Engineer: A cysteine in a loop marks this site on arsenate reductase from Alphaproteobacteria, the target of a 77-residue minibinder.

The target is: MILYGIKTCDTCRKALKALGNVTFHDVRADGLPSEVAQAAWAQFGEALVNRQSTTWRGLSEEERAQEALTLLAAHPTLMKRPLIDAGGTLYLGWGKDTQHALLG

The starting binder is: RSMKEEFNRYMTRVVRRIQEWKRRYPPAITIRLVRGDIREVERMMRALPPNVSESMKELMNQFRDDLAEIVAVLKEQ

Modelled complex:
């Protein structure tokens, strides 16, 4: 099980603590791997890109017009967090449905 | 204007101001100023009415986390 997130993300820390035995992947430091980004985009679409983030607010209009996978490659902190890979099944965020599926 | 719209405008103003600080000041000064913004967001979160939506609480918490990330990045400089 791998959790993709950011070290300063409170929700990511809560998810790591609740899950226990999970590998943390810091997307700010190491980026979001292309294959993972493609799989997550195929499953979650626009929900994968966090347009409420300060990263998004800091982009120019030209940058914001780029395709989502291009944006995520250039700015990994745009990824809605956490993204959790549990044995090949992807979960996005730490809402009640994700918690129920992974803790339940 | 809704609370969420007002907070969105506030977040945009803060991000623009931080970009200016990064251009004008060394990291140590910018960190101190951004920590002031973190404290203000935390104060605003404590002042929320009890019936505010979970999505609004999540938005404010995420913004606080984003500001903490900016501080972490500046510390590496």
């Amino acid at each position: 099980m791998i959790l993709y997130g950011i070290k300063t993300c409170d929700t990511c820390r809560k998810a790591l603590k609740a899950l226990g035995n999970v590998t943390f992947h810091d997307v700010r430091a190491d980026g979001l791997p292309s294959e993972v980004a493609q799989a997550a985009w195929a499953q979650f679409g626009e929900a994968l890109v966090n347009r409420q983030s300060t990263t998004w607010r800091g982009l120019s209009e030209e940058e914001r017009a780029q395709e989502a996978l291009t944006l995520l490659a250039a700015h990994p902190t745009l990824m809605k967090r956490p993204l959790i890979d549990a044995g090949g099944t992807l979960y996005l965020g730490w809402g009640k449905d994700t918690q129920h599926a992974l803790l339940g | 204007r809704s609370m969420k719209e007002e907070f969105n405008r506030y977040m945009t103003r803060v991000v623009r101001r931080i970009q200016e600080w990064k251009r004008r000041y060394p990291p140590a000064i910018t960190i101190r100023l951004v920590r002031g913004d973190i404290r203000e967001v935390e104060r605003m979160m404590r002042a929320l009415p009890p019936n505010v939506s979970e999505s609004m609480k999540e938005l404010m918490n995420q913004f606080r986390d984003d500001l903490a990330e900016i501080v972490a990045v500046l510390k590496e400089q």

How are edits judged?

Analyst: Each variant is compared with the working design, the best so far. All structures and outcomes here are computed predictions, and none comes from a binding measurement.

Engineer: What does T12D do in the binder's helix 1?

Analyst: Predicted affinity is higher, and the edit joins the working design. Thr12 hydrogen-bonds to the target's Arg57, whereas Asp12 forms a salt bridge with it. A negative carboxylate probably suits that positive side chain better than a neutral hydroxyl does.

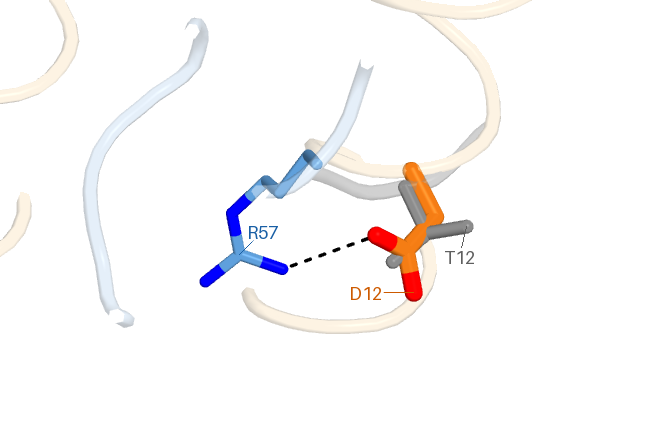
T12D beside target Arg57, with the old side chain gray, the new one orange and target residues blue. Dashes in these pictures mark polar contacts in a single prediction; the description keeps to bonds found in a majority of the models.

Engineer: And V73L/E76G, in helix 3?

Analyst: The pair is predicted to be very damaging and is dropped. Leu73 rests against the target's Arg28 as valine does, but Gly76 gives up glutamate's salt bridge to that arginine. Glycine may also loosen the helix, though neither edit is tested alone.

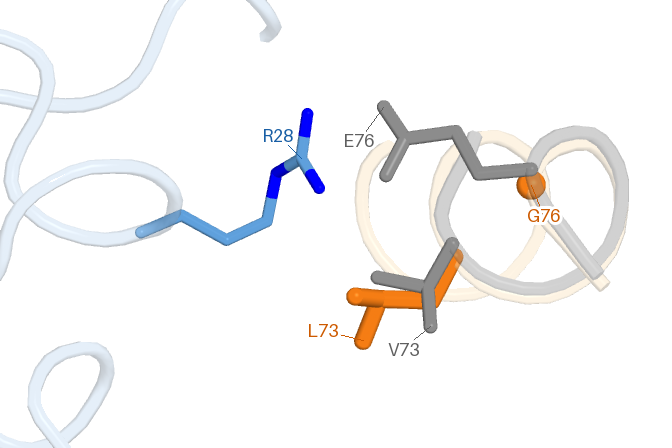
V73L/E76G beside target Arg28.

Engineer: What about D65Y, in the same helix?

Analyst: Predicted affinity is much lower, so Asp65 stays. The aspartate fits against the target's Cys9 and Asp10 and hydrogen-bonds to the Asp10 backbone. Tyrosine instead lies against target Thr8 and Asp10 and bonds to Arg13. Those contacts seem a poor exchange for a compact group that reaches the backbone.

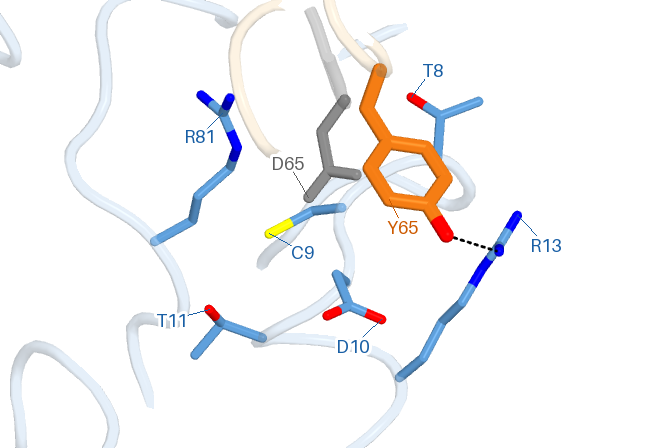
D65Y with target Thr8, Cys9, Asp10 and Arg13.

Engineer: How does V15H/D66T fare, across helices 1 and 3?

Analyst: It is predicted to be severely damaging and is set aside. In the working design, Val15 sits against the target's Thr54 and Arg57, while Asp66 hydrogen-bonds to Thr54 and pairs with target Arg81. The variant cannot be placed reliably, so crowding at 15 and lost charge at 66 are only possible explanations.

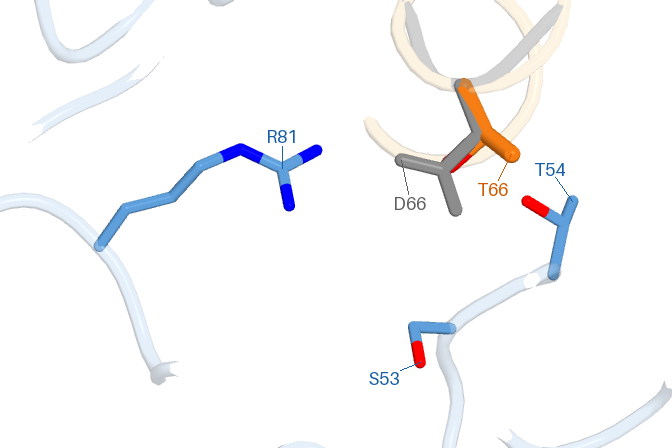
D66T, overlaid on the earlier design's pose, with target Ser53, Thr54 and Arg81.

Engineer: What happens with F63I, in helix 3?

Analyst: This edit is predicted to be advantageous and is kept. Phe63 leans on the target's Thr54, while the smaller isoleucine only grazes Gln52, Thr54 and Arg57. Elsewhere, binder Asn8 gains a backbone hydrogen bond with Arg57, and binder Arg64 is no longer near the like-charged target Arg13. The benefit may come from how the whole binder settles.

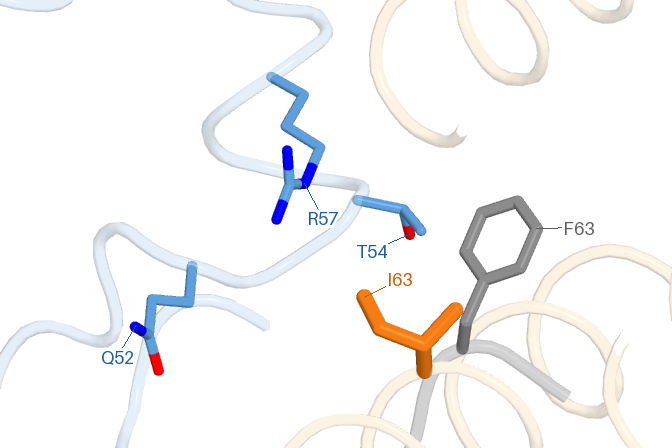
F63I with target Gln52, Thr54 and Arg57.

Engineer: And I70T, further along that helix?

Analyst: Predicted affinity is lower, so Ile70 remains. Isoleucine just brushes the target's Thr54, and threonine makes no lasting target contact. A smaller side chain may support the local packing less well.

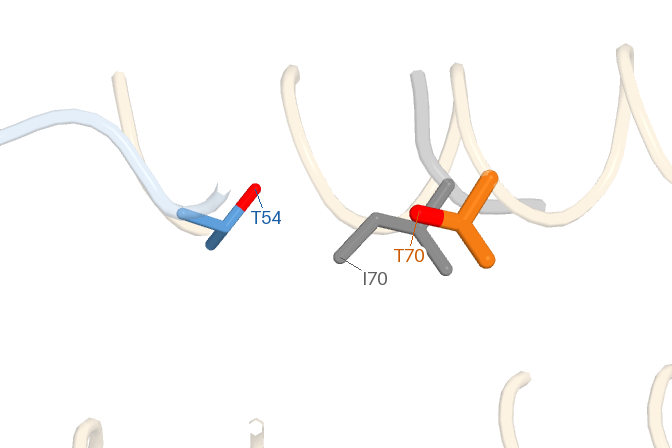
I70T near target Thr54.

Engineer: What does D12G do in helix 1?

Analyst: It is predicted to be highly damaging, and Asp12 is retained. Glycine cannot make the salt bridge to the target's Arg57, and it favors helices poorly. Either could matter, but the variant has no dependable modelled position to inspect.

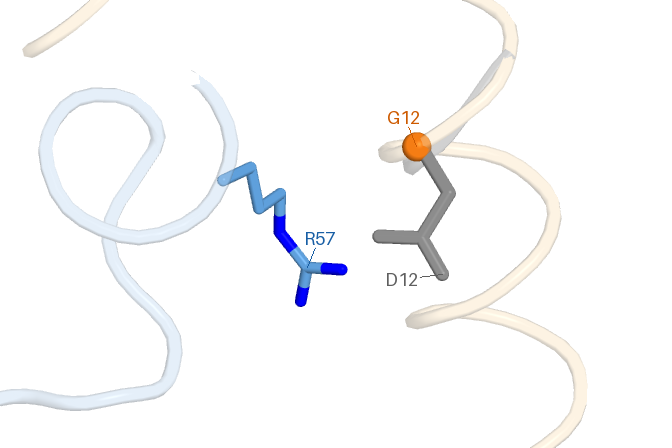
D12G beside target Arg57.

Engineer: How about T30V/E69D, in helices 2 and 3?

Analyst: Predicted affinity is higher, and both edits carry forward. Position 30 has no stable target contact before or after. Asp69 keeps glutamate's packing against the target's Ile6 and Arg28 and its salt bridge to Arg28, but loses the hydrogen bond to Thr8. The shorter acid may fit better, or Val30 may help the fold; their effects cannot be separated.

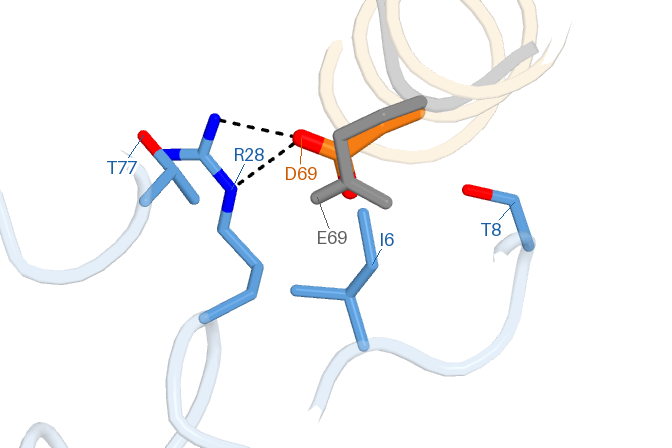
E69D with target Ile6, Thr8, Arg28 and Thr77.

Engineer: What comes of I70V, in helix 3?

Analyst: Predicted affinity is far lower, so Ile70 stays. Valine, like threonine, loses the faint contact with the target's Thr54. Since valine is hydrophobic, polarity cannot explain both results. Isoleucine's extra length may matter, but so light a contact does not account for so large a loss.

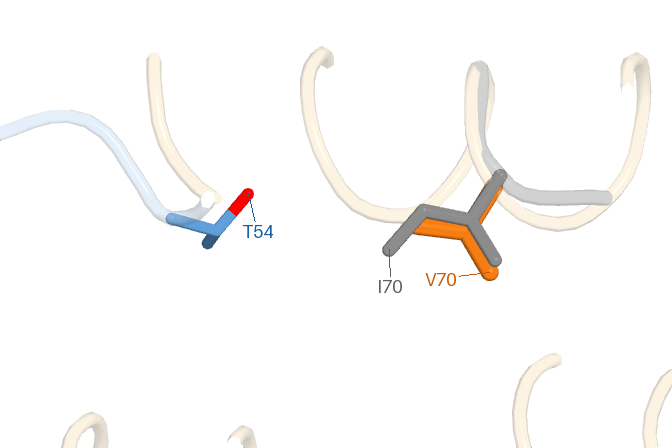
I70V near target Thr54.

Engineer: And D37P/V52A/A72E, in helix 2, a loop and helix 3?

Analyst: Together they are predicted to be advantageous, and all enter the working design. Positions 37 and 52 make no persistent target contact, and Glu72 only skims the target's Thr8, as alanine does. Binder Ile63 now settles against target Thr54. That suggests an indirect adjustment, which cannot be credited to any one edit.

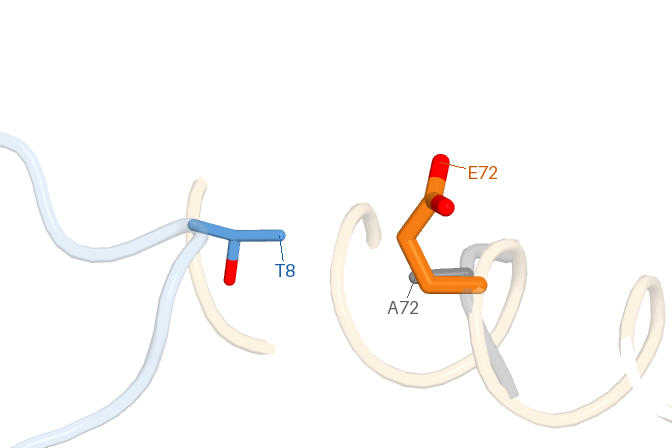
A72E near target Thr8.

Engineer: What does D65S do in helix 3?

Analyst: It is predicted to be damaging and is not kept. Serine preserves the backbone hydrogen bond that Asp65 now makes with the target's Thr8, and bonds to that residue's backbone. However, it loses the contact with Cys9 and the bond to the Asp10 backbone. Gains elsewhere, including a salt bridge from binder Arg64 to target Asp10, apparently do not compensate.

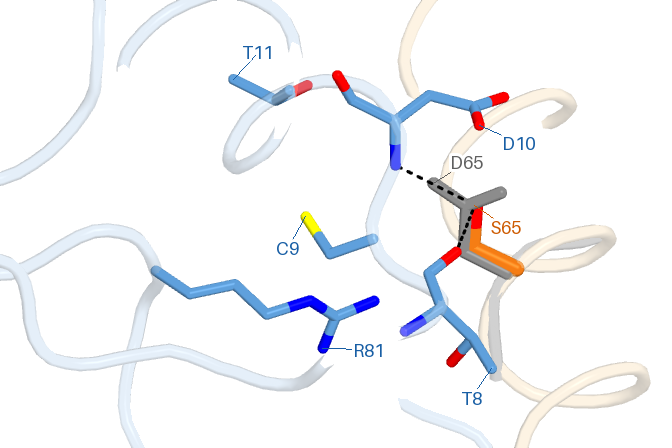
D65S with target Thr8, Cys9 and Asp10.

Engineer: How does N61S/Q62V/D69E fare, all in helix 3?

Analyst: Predicted affinity is much lower, leaving the working design unchanged. Ser61 loses asparagine's light contact with the target's Asp10 and Thr11, and Val62 loses glutamine's backbone hydrogen bond with target Arg81. Glu69 regains its bond to target Thr8, and binder Glu58 pairs with target Lys80, so added polar contacts are no guarantee. Valine's weak preference for helices may contribute, but the cause is not isolated.

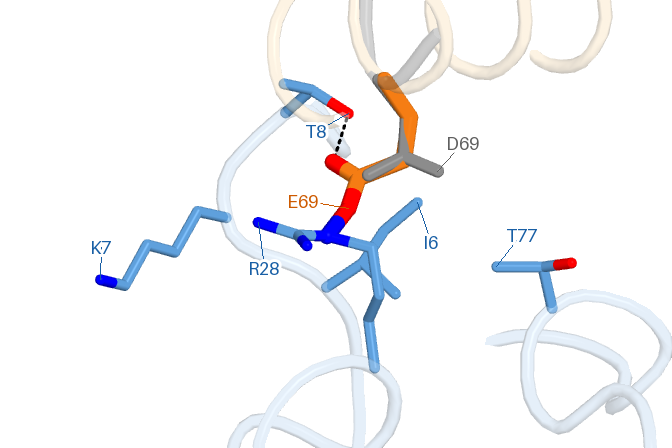
D69E with target Ile6, Thr8 and Arg28.

Engineer: What about the neighboring pair Q62W/I63T?

Analyst: That variant has lower predicted affinity and is discarded. Trp62 lies against the target's Asn50 and Lys80 but lacks the bond with Arg81. Thr63 hardly reaches target Thr54, where isoleucine fits closely. Either loss might outweigh the new aromatic packing.

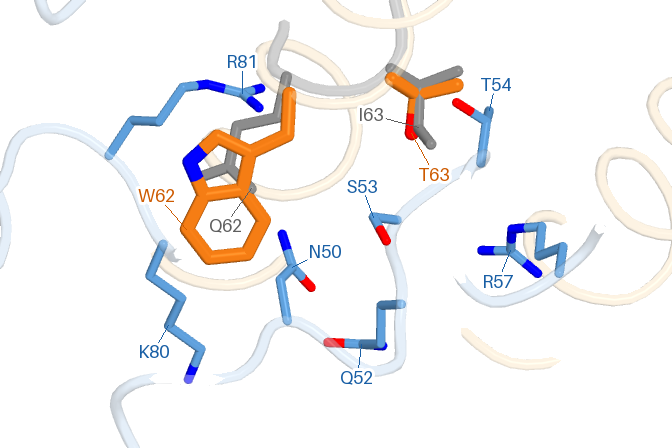
Q62W/I63T with target Asn50, Thr54, Lys80 and Arg81.

Engineer: And D65R, in the same helix?

Analyst: It is predicted to be strongly damaging, so Asp65 remains. Arginine forms a salt bridge with the target's Asp10, but approaches the positive Arg13 and gives up aspartate's contacts with Thr8, Cys9 and the Asp10 backbone. Binder Gln62 also loses its bond with target Arg81. As with tyrosine, a large side chain seems to fit poorly, here with possible charge repulsion too.

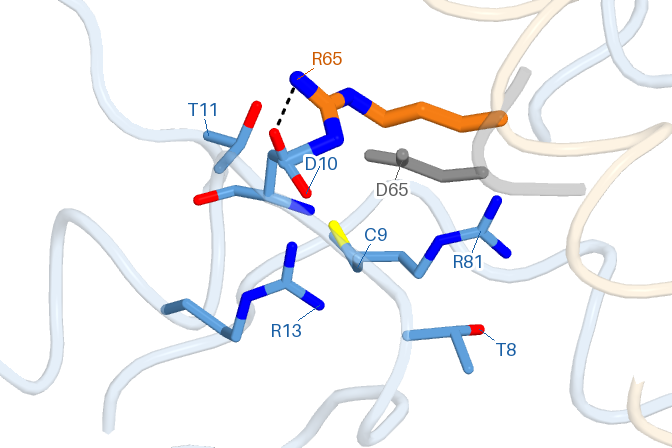
D65R with target Thr8, Cys9, Asp10 and Arg13.

Engineer: What happens with N8E/V15Q/N61Y, spanning helices 1 and 3?

Analyst: Predicted affinity is far lower, and none is adopted. In the working design, Asn8 hydrogen-bonds to the target's Arg57, Val15 nestles against Thr54 and Arg57, and Asn61 lightly meets target Asp10 and Thr11. The variant's placement is too uncertain to describe new contacts. Both variants with a larger, polar residue at 15 fare badly, though each includes other edits.

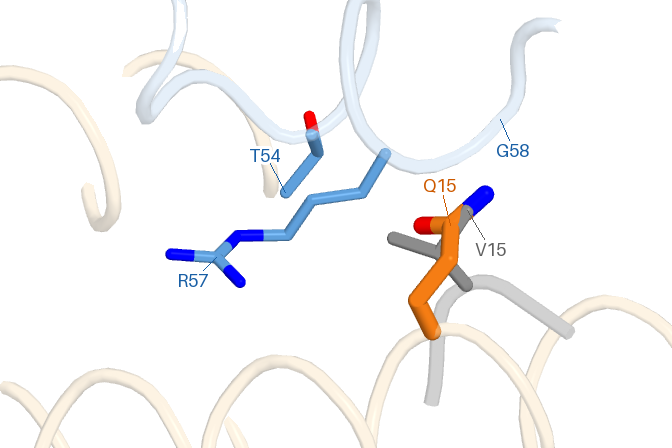
V15Q with target Thr54, Arg57 and Gly58.

Engineer: How about L59R/D66Q/E72R, along helix 3?

Analyst: The combination is predicted to be very damaging and is rejected. It replaces Leu59, which rests on the target's Gln52, and removes the charge that pairs Asp66 with target Arg81. Glu72 has only a glancing contact to lose. No trustworthy bound arrangement emerges, but a more positive helix plausibly suits this arginine-rich site poorly.

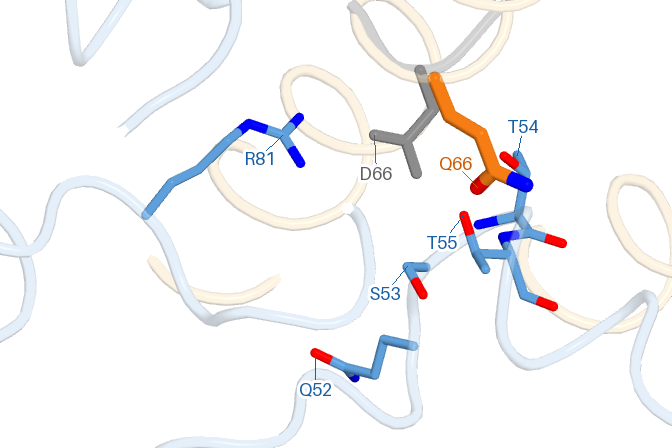
D66Q, overlaid on the earlier design's pose, with target Ser53, Thr54 and Arg81.

Engineer: What does D69I do in that helix?

Analyst: Predicted affinity is lower, so Asp69 is kept. Isoleucine still meets the target's Ile6 but loses both the packing and the salt bridge with Arg28. Binder Gln62, Ile63 and Asp65 lose contacts as well. Hydrophobic contact alone appears not to replace the acid.

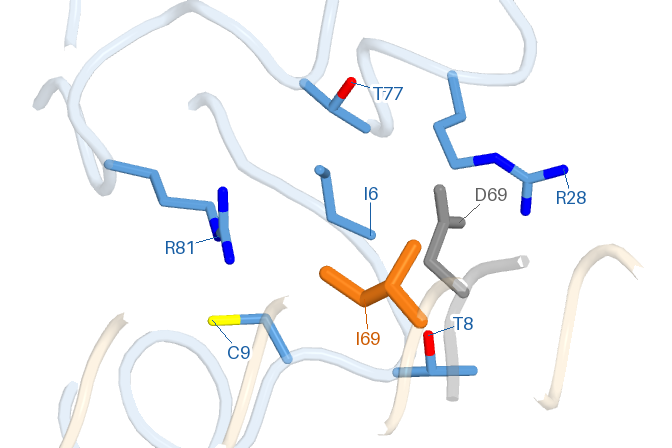
D69I with target Ile6, Thr8 and Arg28.

Engineer: And L59F/D65A/E76D, also in helix 3?

Analyst: The set is predicted to be damaging and is left out. Phe59 keeps leucine's contact with the target's Gln52, while Asp76 loses what is now only a faint touch on target Arg28. Ala65 still meets target Thr8 and Cys9 but lacks the bond to the Asp10 backbone. Every replacement at 65 loses that bond, which suggests it matters, although the accompanying edits could contribute here.

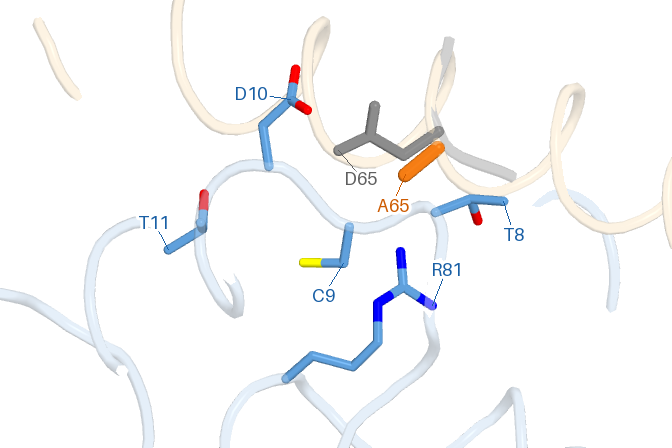
D65A with target Thr8, Cys9 and Asp10.

Engineer: Which design is best overall?

Analyst: The working design carrying T12D/T30V/D37P/V52A/F63I/E69D/A72E. Its predicted affinity is much higher than the starting binder's, and its interface is modelled with confidence.

Its sequence is: RSMKEEFNRYMDRVVRRIQEWKRRYPPAIVIRLVRGPIREVERMMRALPPNASESMKELMNQIRDDLADIVEVLKEQ

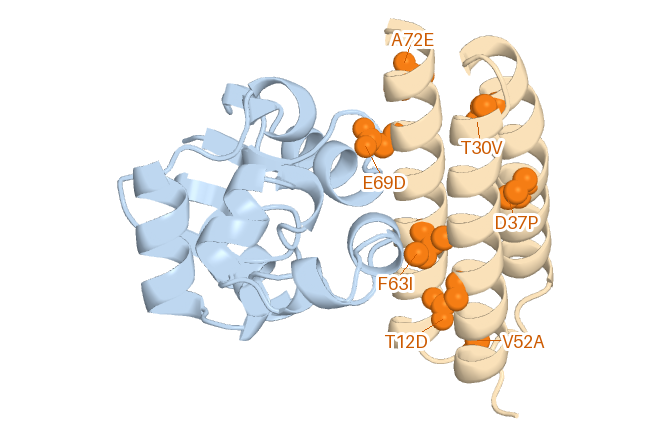
The final complex, with the target pale blue, the binder pale orange and side chains that differ from the start as orange spheres.

Engineer: So what does this target want from a binder?

Analyst: The predictions favor acids on helices 1 and 3 facing the target's arginines: Asp12 for Arg57, Asp66 for Arg81 and Asp69 for Arg28. Single edits support the acids at 12 and 69, while the case for Asp66 rests on its contacts and on combined edits. They also favor binder Asp65 beside the target's Cys9, where it reaches the Asp10 backbone.

Around target Thr54, the preferred binder side chains are aliphatic: Ile63, Ile70 despite its slight contact and, less certainly, Val15. Binder Asn8, Gln19 and Gln62 add modelled hydrogen bonds, and Met11, Leu59, Ala68 and Val73 add packing, though none is tested alone. The predictions disfavor removing the arginine-facing acids, shortening Ile70 and replacing Asp65, especially with something bulky or positive.